User: The target is ribonuclease G from Pasteurellaceae: MLCDECPTCHGRGRVKTVETVCYEIMREIIRVYHLFSSEQFVVYASPAVSEYLINEESHGLLPEVEMFIGKRVKVKTEQFYNQEQFDVVVM

The starting minibinder is: SEELEEEYARELFFFKQMLVKYTDPEVAEAARELIRLFEEAIENGDYEGKYREILFYFREAVKIFEEKGLDEKDLERLRRHLELFKRFVEEYFQ

Predicted structure:
Amino acid sequence: MLCDECPTCHGRGRVKTVETVCYEIMREIIRVYHLFSSEQFVVYASPAVSEYLINEESHGLLPEVEMFIGKRVKVKTEQFYNQEQFDVVVM
Amino acid sequence: SEELEEEYARELFFFKQMLVKYTDPEVAEAARELIRLFEEAIENGDYEGKYREILFYFREAVKIFEEKGLDEKDLERLRRHLELFKRFVEEYFQ
Repeated sequence: MLCDECPTCHGRGRVKTVETVCYEIMREIIRVYHLFSSEQFVVYASPAVSEYLINEESHGLLPEVEMFIGKRVKVKTEQFYNQEQFDVVVM
Repeated sequence: SEELEEEYARELFFFKQMLVKYTDPEVAEAARELIRLFEEAIENGDYEGKYREILFYFREAVKIFEEKGLDEKDLERLRRHLELFKRFVEEYFQ
């Protein structure tokens, strides 16, 4: 969505949307899955992104990735991360 | 403690990622030293006894990575992880 096409006053600036960051996180989970042996996946993300990942609106994204990798993904909030900052960690 | 183990493991994995990405001998050596320290702390449950030494080498790794001109996104992450770890251990053990 371009700012004018989705007439929202929130389109100021060049910050990735929560949904876009969530897709980036899913891609990173897959990348890490292929590179490292893993027992547990943890995602660290901003409050907005972590809420979206846990919330019902992301039901298809995270569960599908979990099914593909065969592992559950724990989501943790980093209060001081900006919306675009995240880490995918295996433990 | 589960919280301590989790936080140390988080940083351990960060440096493991650095070893996968970078082949420079000094970068690799700095990352390996931190990996060893984090692994020892976790294996022995010696979090309080190790964190000051870990912080020393973490700060040295930042200097080395900066001098070698690593990717700016990785340098930002390295500095952010140092601040996160430092804040965590100083609050936890004080």

Reply: All structures and binding outcomes here are computed predictions, untested by experiment.

User: What do the binder mutations A9V and E76K do to predicted affinity?

Reply: They reduce it. V9, on helix 1, packs against target M91, which alanine only grazes, but K76 on helix 4 loses the hydrogen bond to target Q85. Binder R10 also loses its salt bridge to target D87, so polar losses may outweigh the added packing. The starting design remains the template, the best so far.

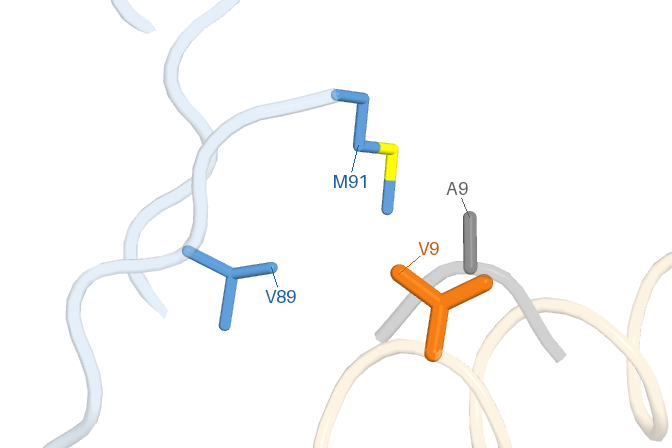
A9V near target V89 and M91, with the old side chain gray, the new one orange and target residues blue. In every panel, a dashed line is a polar contact in that particular model; the discussion ignores those that don't recur across predictions.

User: Describe the change in predicted affinity from E6Q with F13L.

Reply: It falls sharply, with no reliable binding pose. On the template's helix 1, E6 forms salt bridges with target K74 and K76, while F13 rests on target F36, V89 and V90. Losing the charge, the ring or both could be responsible.

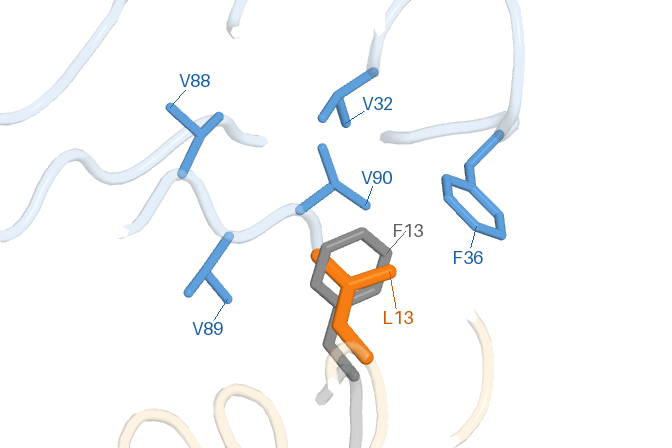
F13L with target V32, F36 and V88 to V90.

User: What do R10E and H81N do?

Reply: They greatly lower predicted affinity and leave the pose uncertain. Binder R10 normally pairs with target E78 and D87, lies against Y44 and hydrogen-bonds to Y81. Glutamate would probably be repelled by those acids, though replacing binder H81 also puts a hydrogen bond to D87 at risk.

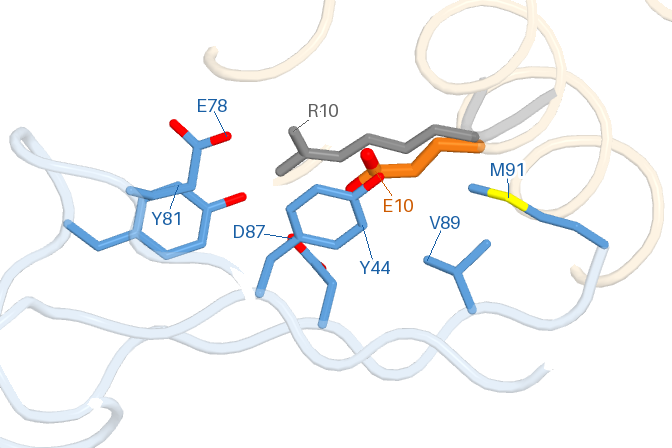
R10E, overlaid on the template's pose, near target Y44, E78, Y81 and D87.

User: Do F13I and R80Q favour or disfavour binding?

Reply: Neither, by prediction, so the template stays. I13 keeps target V89 and V90 but loses F36. On helix 4, Q80 gives up the salt bridge to target D87 while hydrogen-bonding to Q85 and the F80 backbone. New contacts, including binder E2 with target K74, may compensate.

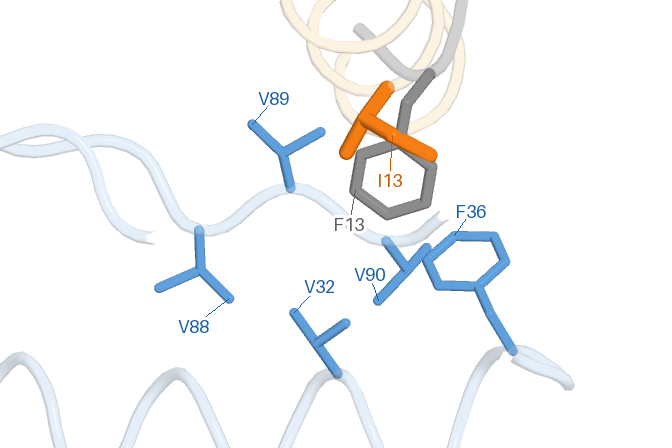
F13I with target F36, V89 and V90.

User: If the binder carried R10M and L84G, would it bind more strongly?

Reply: No, predicted binding weakens greatly, and no dependable pose emerges. Methionine cannot reproduce R10's salt bridges. Glycine removes the side chain resting on target Y81 and may also loosen helix 4.

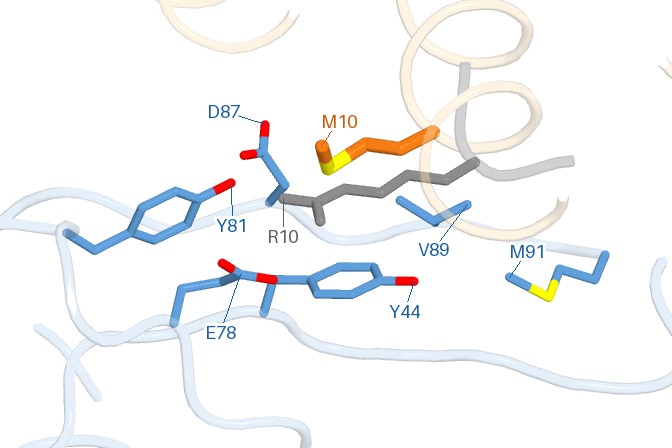
R10M near target Y44, E78, Y81 and D87.

User: What happens to affinity with R10E and Q17N?

Reply: The prediction drops steeply, without a trustworthy pose. This candidate again puts an acid where the template faces target E78 and D87. It also shortens binder Q17, which touches target F36, but charge reversal is the likelier cause.

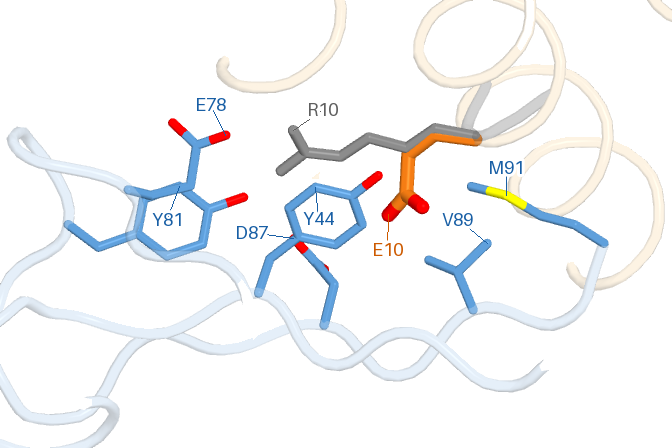
R10E, placed on the template's pose, beside target E78 and D87.

User: How does predicted affinity change with R10D and F13Y?

Reply: It falls a long way, and the binder cannot be placed with confidence. Aspartate is both shorter than R10 and opposite in charge, while tyrosine adds a hydroxyl where F13 meets the target's hydrophobic patch. Either could be costly.

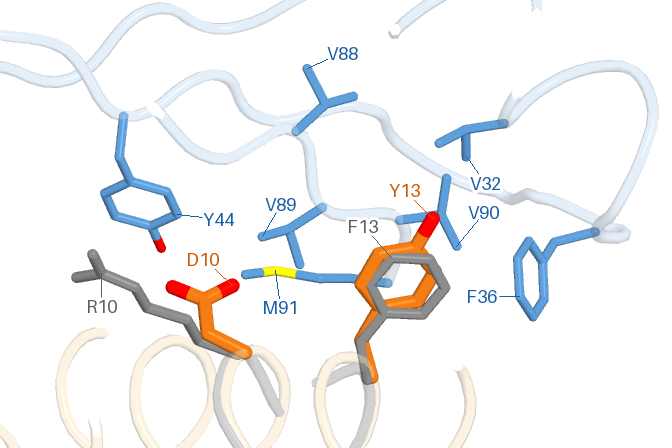
R10D and F13Y, overlaid on the template's pose, with target F36, Y44, V89 and V90.

User: What do E6W and L84R do to affinity?

Reply: They lower it in the prediction. W6 spreads over target Q40, V42 and V89 to M91 but forfeits the salt bridges to K74 and K76. R84 trades packing on target Y81 for a salt bridge with E78. The new contacts apparently fail to repay those lost.

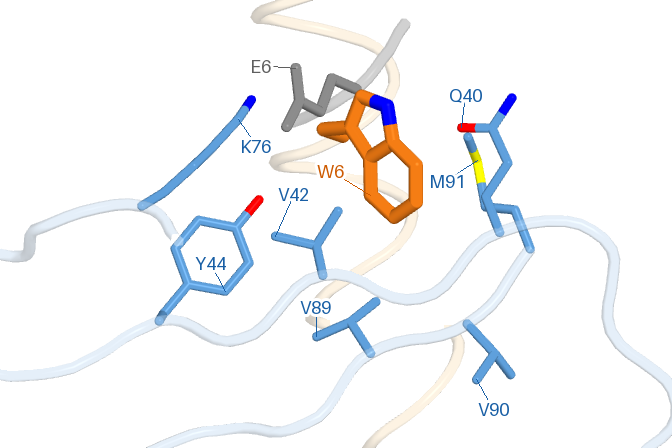
E6W with target Q40, V42, K76 and V89 to M91.

User: Comment on whether Q17K with E91R favours binding.

Reply: The pair is predicted to disfavour it. K17 still touches target F36 and gains a salt bridge to E28 and a hydrogen bond to the V88 backbone, but sits near positive R31. That repulsion, or binder R10 losing target D87, may explain the decline. Binder position 91 makes no lasting contact either way.

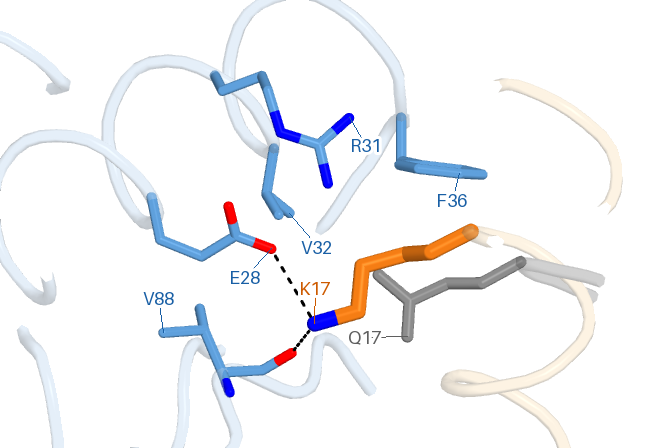
Q17K among target E28, R31, F36 and V88.

User: Would R10E with L84K strengthen binding?

Reply: No, it is expected to be far weaker, with no convincing pose. Lysine replaces the leucine that rests on target Y81, but the recurring suspect is the loss of R10's positive charge beside the target's acids.

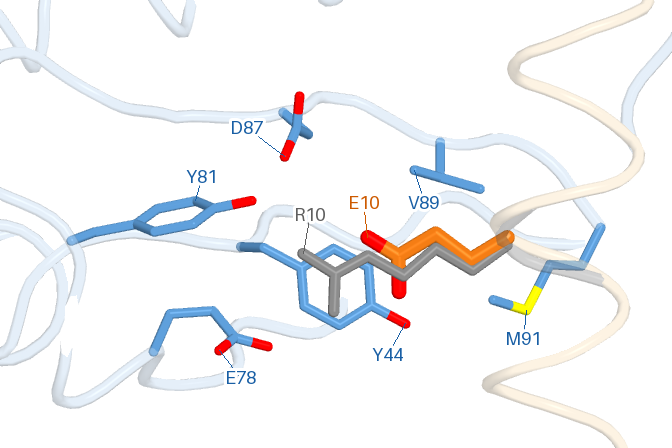
R10E, superimposed on the template's pose, near target E78, Y81 and D87.

User: What do L12G and F58M do to predicted affinity?

Reply: They raise it, and this candidate becomes the template. Neither position, on helices 1 and 3 respectively, steadily touches the target before or after. Binder Q17 gains a hydrogen bond to target E28, perhaps through a shift in helix packing, but the contacts don't establish a cause.

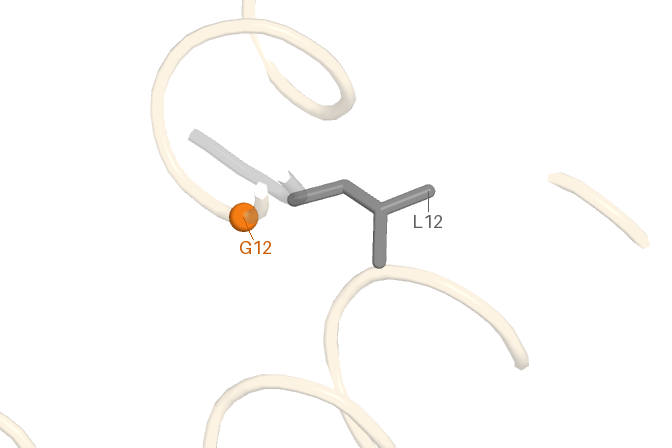
L12G, with no target residue close enough to draw.

User: Describe the effect of R77K and Y92N.

Reply: Predicted affinity holds steady, and neither is kept. On helix 4, K77 loses arginine's salt bridge to target D87, while position 92 stays out of contact. Binder Q17 switches its hydrogen bond from target E28 to R31. The lost bridge appears dispensable here.

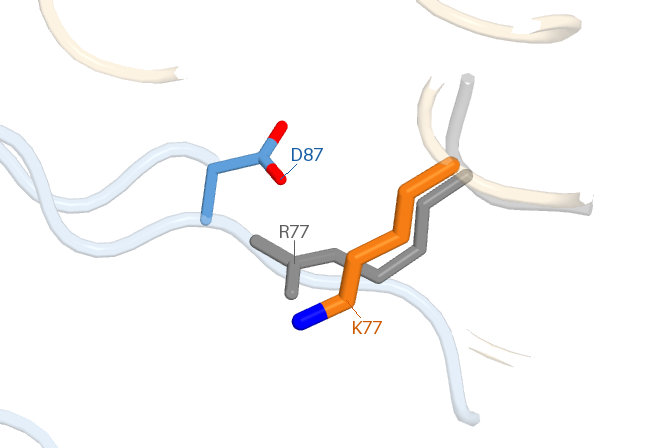
R77K near target D87.

User: What do E5R and K86E do to affinity?

Reply: They raise the predicted affinity, making this the new template. R5, on helix 1, only brushes target Q40 and M91, where glutamate had no steady contact, and position 86 on helix 4 makes none either way. Binder E6 exchanges a hydrogen bond to target Y44 for a salt bridge with K74. That may help, though neither mutation can be credited alone.

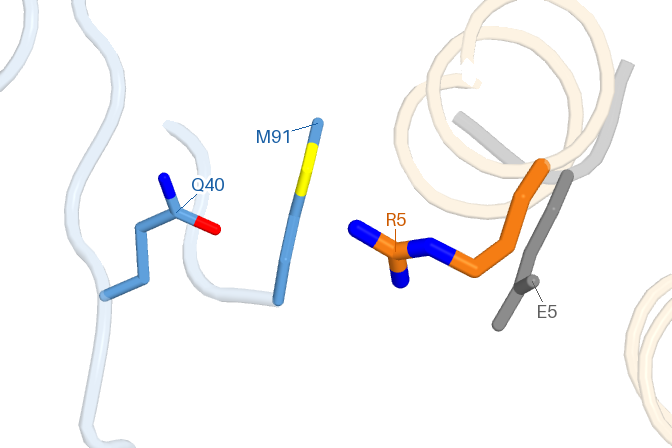
E5R near target Q40 and M91.

User: Do Q17L and V20E favour binding or disfavour it?

Reply: They are predicted to do neither, and the template stands. L17 packs on target F36 as glutamine does, E20 shifts from F36 to L35, and binder K16 now reaches F36. This stretch of helix 1 seems adaptable.

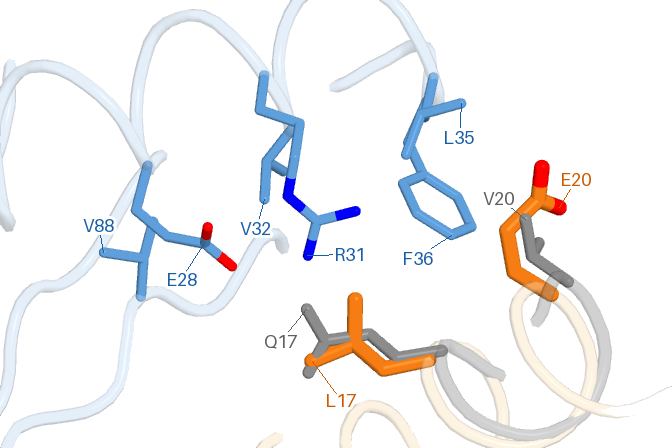
Q17L and V20E with target V32, L35 and F36.

User: Would the binder hold more tightly with R10G and V20A?

Reply: No, modelled binding becomes much weaker and the pose is unresolved. Glycine removes R10's whole polar network and its packing on target Y44, E78 and V89. That probably matters more than shortening V20 beside target F36.

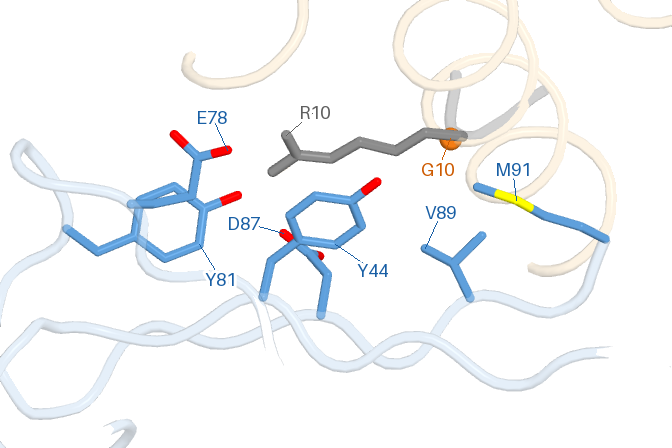
R10G near target Y44, E78, Y81, D87 and V89.

User: What about V20E with E33R?

Reply: They leave predicted affinity essentially alone and are not carried forward. E20 packs on target F36 as valine does, presumably through its methylene groups. Position 33, on helix 2, has no stable target contact in either form.

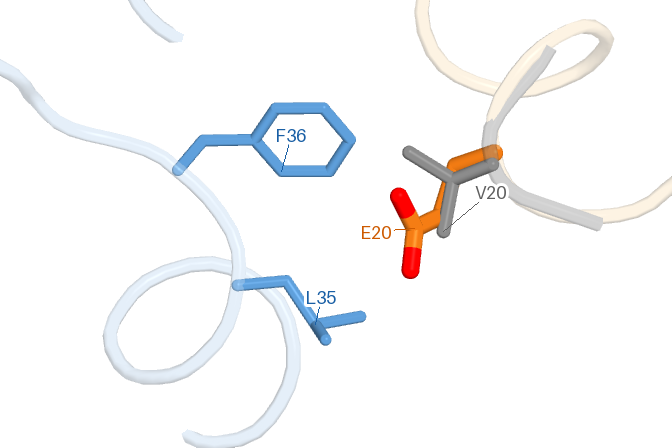
V20E beside target L35 and F36.

User: How does predicted affinity respond to E6R and R87M?

Reply: It falls. R6 still touches target M91, but the salt bridges to K74 and K76 give way to a like charge beside K76. On helix 4, M87 loses arginine's packing on target F80. Both changes plausibly contribute.

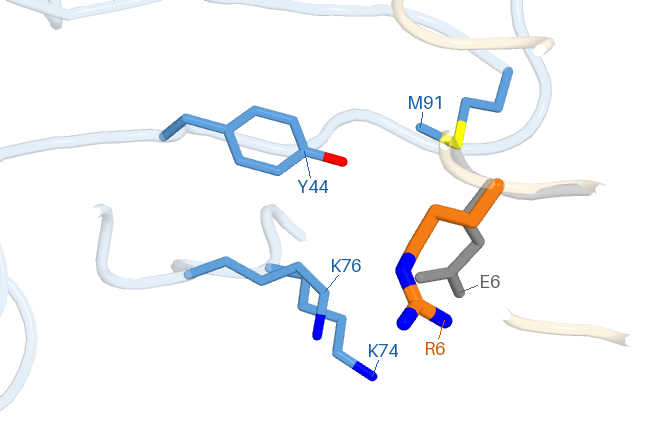
E6R with target K74, K76 and M91.

User: What do Q17L and R77K do together?

Reply: They lower predicted affinity. L17 keeps target F36, and K77 loses only a faint contact with target D87. Each appeared in an earlier neutral candidate, so the cost may be indirect: binder E6, A9 and R10 lose contacts with target K74, M91 and V89, respectively.

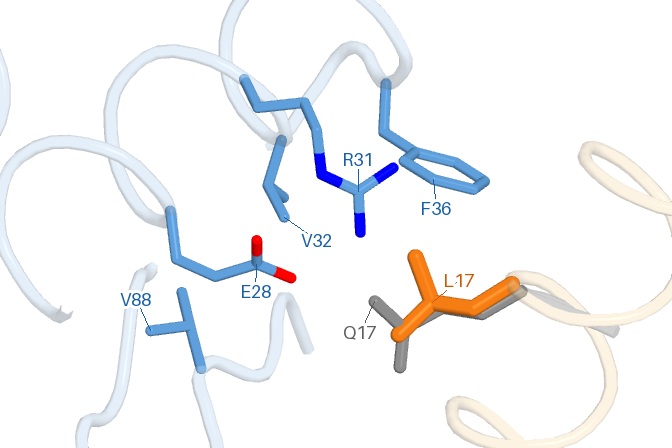
Q17L with target E28, R31, V32 and F36.

User: Do R10H and F13W favour binding?

Reply: They strongly disfavour it in the prediction, and no credible pose remains. Histidine is shorter than R10 and mostly neutral, a poor match for target E78 and D87. Tryptophan may also crowd F13's site against target V32, F36, V89 and V90.

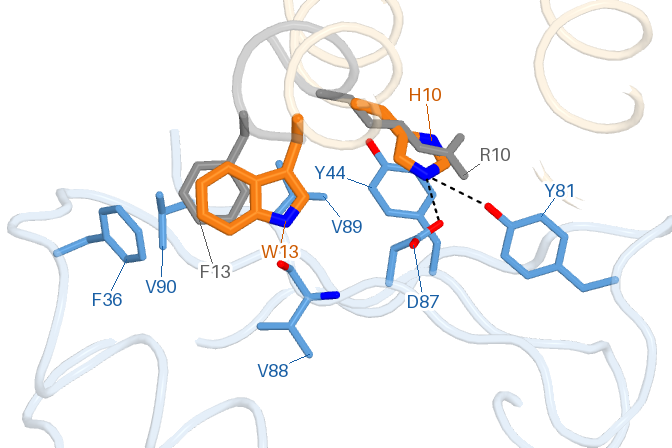
R10H and F13W with target F36, Y44, D87, V89 and V90.

User: Which design is best overall, and what does this target want?

Reply: The best carries E5R, L12G, F58M and K86E, with a confidently modelled interface and better predicted binding than the start: SEELREEYAREGFFFKQMLVKYTDPEVAEAARELIRLFEEAIENGDYEGKYREILFYMREAVKIFEEKGLDEKDLERLRRHLELFERFVEEYFQ

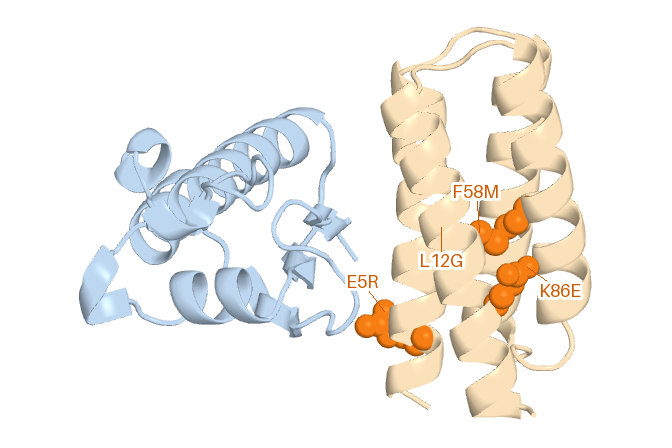
The final complex, with the target pale blue, the binder pale orange and changed side chains as orange spheres.

The predictions favour keeping the main contacts on helices 1 and 4, since the gains come from mutations outside or at the edge of the interface. The clearest preference is arginine at binder position 10, facing target E78, D87, Y44 and Y81. Every candidate replacing it fares far worse, although each carries another mutation. Position 6 favours an acid beside target K74 and K76. Position 13 suits a hydrophobic side chain against target V89 and V90: phenylalanine also reaches F36, and isoleucine is tolerated alongside R80Q. Positions 17 and 20, near F36, are more forgiving.

On helix 4, the best design keeps binder R80 and H81 bonded to target D87, L84 against target Y81, and R87 against target F80, though R80 can give way to glutamine in the pairing tested. The predictions argue against removing or reversing the charges at binder positions 6 and 10, even for extra packing, and against placing a positive charge close to target R31.